Mutating a minibinder against a guanylate kinase-like protein

The target is a guanylate kinase-like domain-containing protein from a Vulcanimicrobiota bacterium.

Target sequence: MAKIFLLDGPAGSGKSTITVKLLEHFGDRLVHCRRVTTRPRRPDDKNYDFIDQVAFGRMLTTKRFAAYRQFENGMSYGVLKDPIEKAVSNGRHAFSLMDLGTAEMARRCWPDCITIFLMAPLKVLEQRLIEKGAHDSEQIKERIRNAEAAFSKAPMYDYVIPNRQGKLEKAVDHLISILEKEMADDEAKTK

Starting binder: MKIKDFKTPKELYKAAKKLFKKLGLYRVFKLFEKIFGKDGKPTFKQLKKFLQIFLDFNEEYEK

All structures and binding effects here are computed rather than measured.

1. Problem: Are the binder mutations F36H and E62Y together expected to raise or reduce affinity? Solution: They are expected to reduce it. Binder F36, on helix 2, rests against target P155 and M156, while binder E62 has no steady partner. The mutant cannot be placed reliably on the target. Histidine may be too polar for that greasy patch, though E62Y could share the blame.

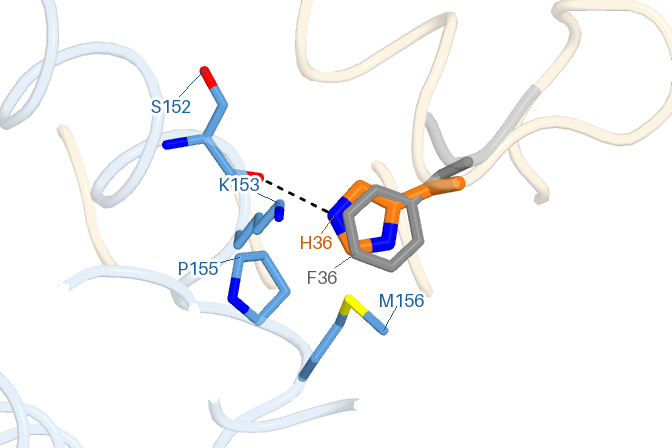
F36H beside target S152, K153, P155 and M156, with the old side chain gray, the new one orange and target residues blue. These views use one predicted model apiece and draw its polar contacts as dashes; a bond that most other predictions lack is treated as absent in the text.

2. Problem: Do F50L, F57V and N58Y help, hurt or make no difference? Solution: They are predicted to help, and this mutant becomes the working design. All three lie on helix 3. Binder L50 keeps phenylalanine's contact with target P155 but not S152. The smaller V57 still covers target M119, A120, P121 and P162, and its backbone gains a hydrogen bond to target R164. Where binder N58 had no lasting contact, Y58 lies against target P121 and hydrogen-bonds to the backbone of target L122. These additions plausibly explain the gain, but no single mutation can be credited.

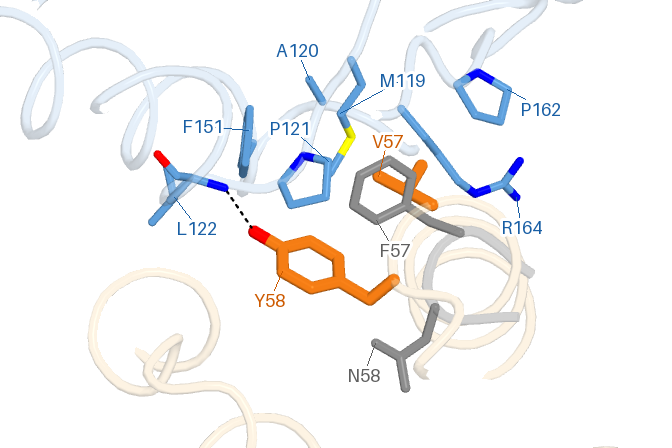
F57V and N58Y with target M119 through L122, P162 and R164.

3. Problem: Can I order F32Y with F36I without worrying about losing binding? Solution: No, predicted binding drops sharply. Both helix 2 phenylalanines touch target P155, with F32 also reaching target S152 and F36 target M156. No dependable complex emerges for the mutant. An added hydroxyl, or a branched chain replacing a ring, may spoil this fit.

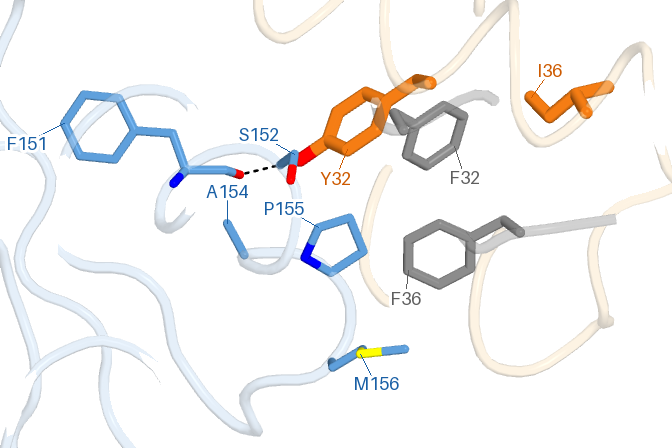
F32Y and F36I near target S152, P155 and M156.

4. Problem: Do F6Y and K63M strengthen binding to the target? Solution: Yes, modelled binding is stronger, and both join the working design. These binder loop positions have no steady target contact before or after, so the contacts do not explain the gain.

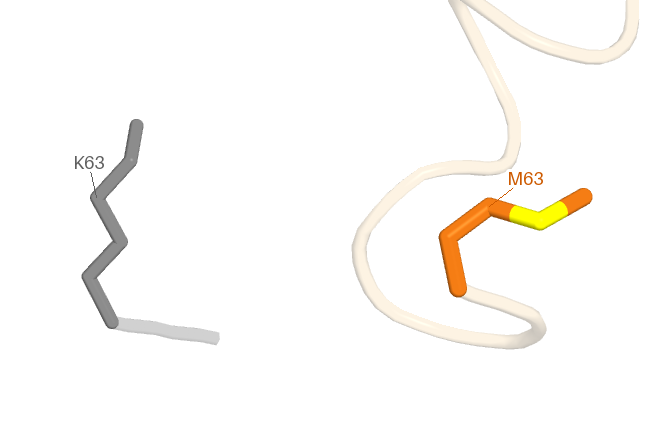
K63M, with the old binder laid onto the new pose and no target residue close enough to draw.

5. Problem: Is the binder worse than the working design after E60D and Y61E? Solution: No, it is predicted to bind about the same, and the pair is not kept. Neither helix 3 position holds the target steadily in either design. Elsewhere, binder R27 gains contact with target R145 and binder I35 with target S152, while binder F32 loses target S152. These shifts may offset one another.

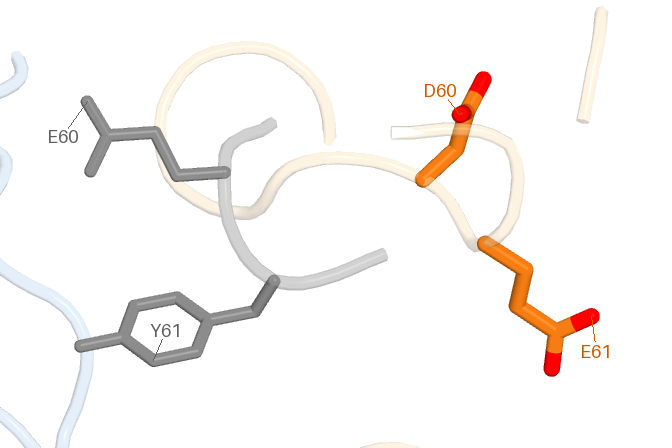
E60D and Y61E, with the old binder laid onto the new pose and no target residue within drawing range.

6. Problem: Is the L47I and Y61E mutant expected to keep, gain or lose binding? Solution: It is expected to lose a great deal. Neither original helix 3 residue has a stable target contact, yet the mutant's placement becomes uncertain. Because Y61E is tolerated alongside E60D, suspicion falls on L47I, whose branching near the backbone might disturb the binder's own packing.

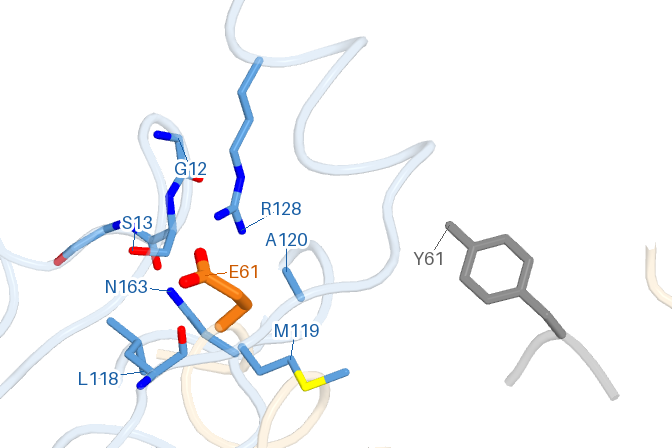
Y61E laid onto the earlier design's pose, with target residues including G12, S13, L118 and R128.

7. Problem: Are V28T and G37A expected to enhance or reduce affinity? Solution: A large reduction is expected. Binder V28, on helix 2, nestles against target E148, F151 and S152, while loop residue G37 has no steady partner. The mutant finds no convincing binding position. Threonine may bury a hydroxyl unfavorably, or alanine may strain a loop that needs glycine's flexibility.

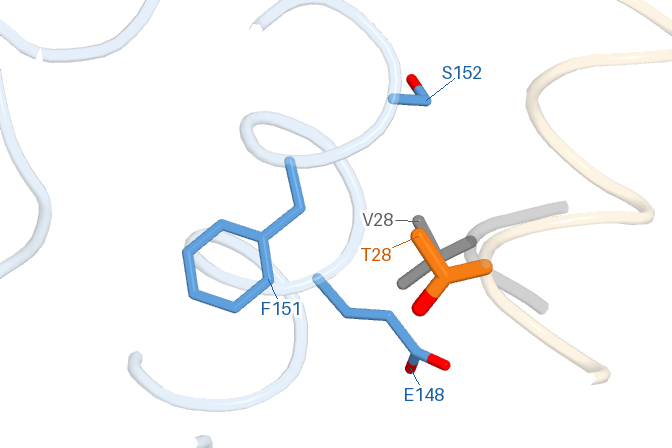
V28T beside target E148, F151 and S152.

8. Problem: How do R27Y, I35M and K49N rate: helpful, harmful or neutral? Solution: Very harmful, by prediction. Binder R27 forms a salt bridge with target E148 and a hydrogen bond to the backbone of target R145. Binder I35 leans on target K153, and binder K49 hydrogen-bonds to the backbone of target P155 and Y157. The mutant has no reliable bound arrangement, perhaps because tyrosine lacks arginine's charge and asparagine lacks lysine's reach.

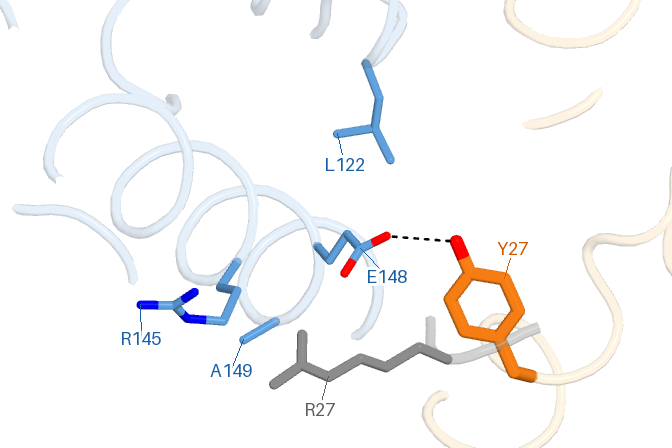
R27Y near target L122, R145, E148 and A149.

9. Problem: Can I order G37A with Y61E without risking binding? Solution: No, computed binding falls steeply. Neither original residue touches the target consistently, so contacts do not explain why the mutant cannot be placed. G37A now appears in two large losses, whereas Y61E is tolerated in mutant 5, suggesting that the loop after helix 2 needs its glycine.

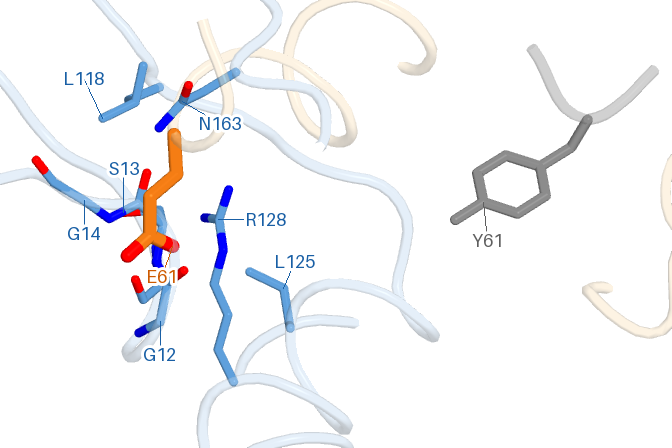
Y61E laid onto the earlier design's pose, with target residues including P10, G12, L125 and R128.

10. Problem: Do F36Y and Y58L strengthen binding? Solution: No, predicted binding gets much weaker. Binder F36 sits against target K153, P155 and M156, and binder Y58 engages target P121 and L122. The mutant's contacts are too uncertain to read. Leucine cannot supply tyrosine's side-chain hydrogen bond, and a third losing mutant involving position 36 hints that phenylalanine fits best there, although it is never changed alone.

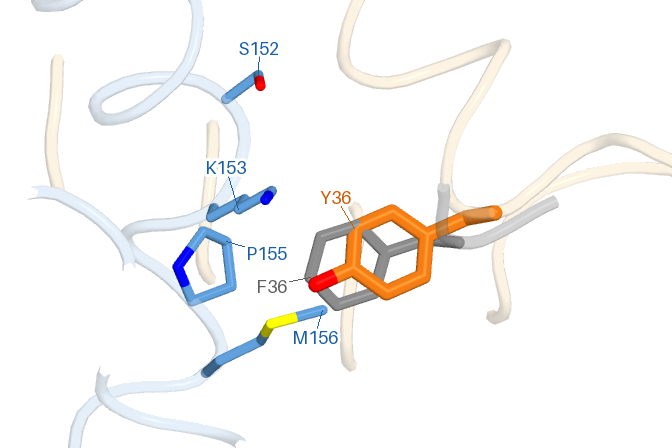
F36Y beside target S152, K153, P155 and M156.

11. Problem: Is the binder worse than the working design after L25R, R27K and E59M? Solution: Yes, it is predicted to bind far worse. Binder L25 touches target L122, while binder R27 and E59 form salt bridges with target E148 and R164, respectively. No trustworthy complex results. Possible causes include a charge placed against leucine, the shorter reach of lysine and the loss of an acidic partner for target R164.

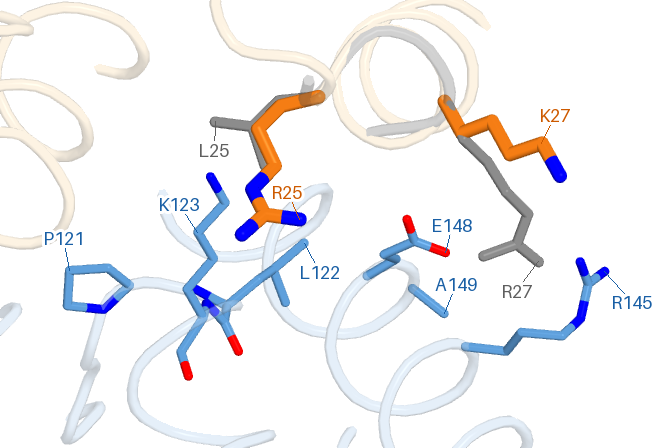
L25R and R27K laid onto the earlier design's pose, near target L122, K123, R145 and E148.

12. Problem: Could you tell me whether the R27N, V28Y and L31N mutant should keep, gain or lose binding? Solution: It is expected to lose heavily. The original helix 2 residues together cover target R145, E148, A149, F151 and S152, and the mutant has no clear docking position. N27 removes a charge, Y28 may be too bulky for valine's niche, and polar N31 probably suits target A149 less than leucine does.

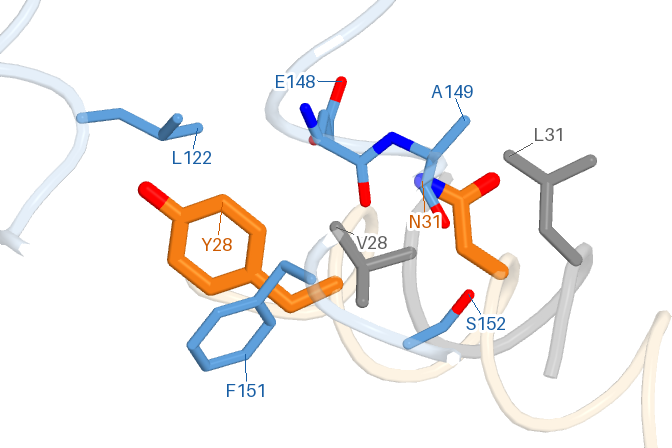
V28Y and L31N near target E148, A149, F151 and S152.

13. Problem: Are R27H and E59D expected to be affinity-enhancing or affinity-reducing? Solution: They are expected to be strongly reducing. Both shorten binder side chains that form salt bridges, to target E148 and R164 respectively, and the mutant's bound position is unresolved. Histidine is mostly uncharged, and aspartate keeps the charge but may fall short, so either bridge could suffer.

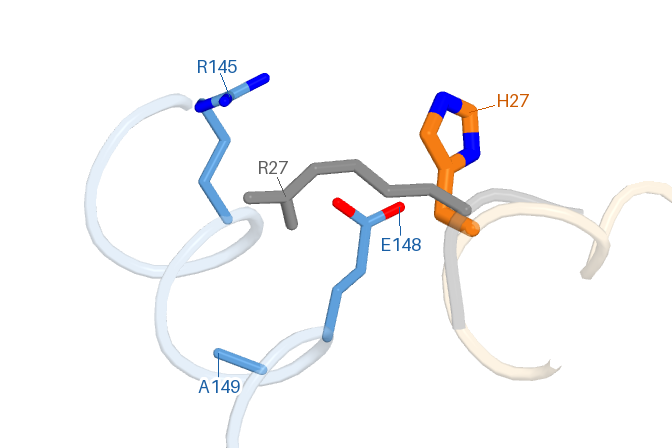
R27H laid onto the earlier design's pose, beside target R145, E148 and A149.

14. Problem: Do I35N and F54H help, hurt or change nothing? Solution: They are predicted to hurt. Binder N35 still touches target K153 and adds a hydrogen bond to target S152, while binder H54 retains phenylalanine's contacts with target M119 and F151. Elsewhere, binder D56 loses its salt bridge to target R164. The new hydrogen bond may not repay that loss and the cost of burying more polar groups.

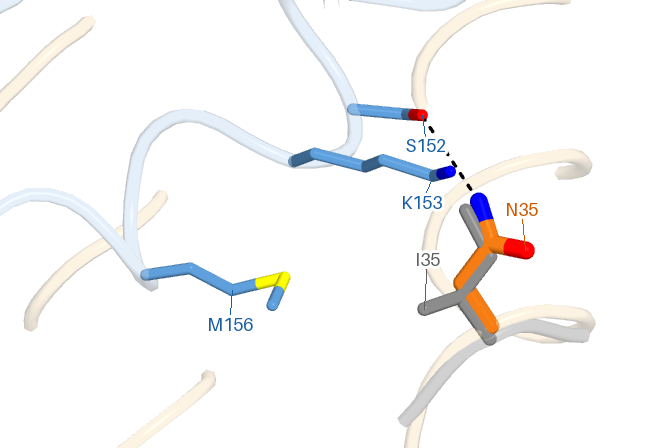
I35N beside target S152, K153 and M156.

15. Problem: Can I order P9A with E60D without worrying about losing binding? Solution: Yes, binding is predicted to improve, and both are kept. Binder position 9, on helix 1, has no steady target contact either way. Binder D60 just grazes target R164, where E60 had no lasting contact, and binder R27 now also rests against target R145. Alanine may suit the helix better, but these small contact changes leave the cause unclear.

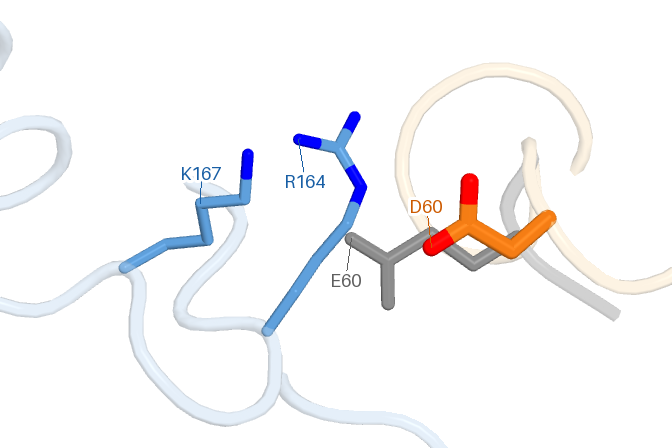
E60D near target R164 and K167.

The best design overall carries F6Y, P9A, F50L, F57V, N58Y, E60D and K63M. It is predicted to bind far better than the starting binder, with a confidently modelled interface.

Final binder: MKIKDYKTAKELYKAAKKLFKKLGLYRVFKLFEKIFGKDGKPTFKQLKKLLQIFLDVYEDYEM

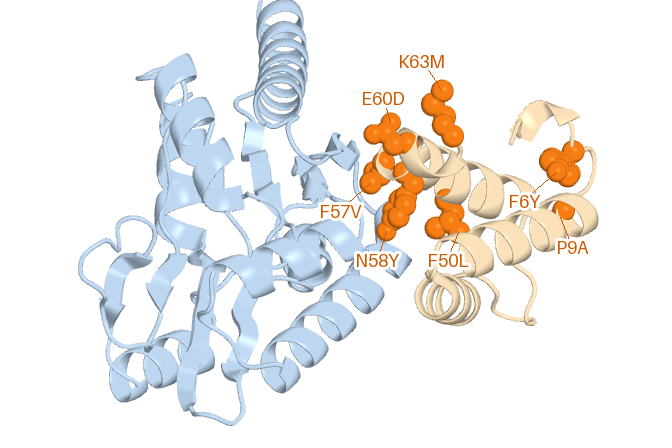
The final complex, with the target pale blue, the binder pale orange and side chains that differ from the start as orange spheres.

The predictions favor a nonpolar face across binder helices 2 and 3. Binder F32, F36, L50 and I53 surround target P155, and binder F54 meets target M119 and F151. Aliphatic L25, V28, L31 and I35 extend that face along helix 2. Around target P121, they favor a compact V57 beside an aromatic, hydrogen-bonding Y58, introduced together with L50.

At the edges they favor charged side chains: binder R27 for target E148, binder K49 for the backbone of target P155, and binder D56 and E59 for target R164. They argue against adding polarity to the nonpolar face, replacing binder F36 or R27, and shortening or neutralizing the salt-bridge partners. Since every mutant combines changes, these preferences are inferences. Binder G37 and L47 are probably also best left alone, as they may support the fold that presents this face.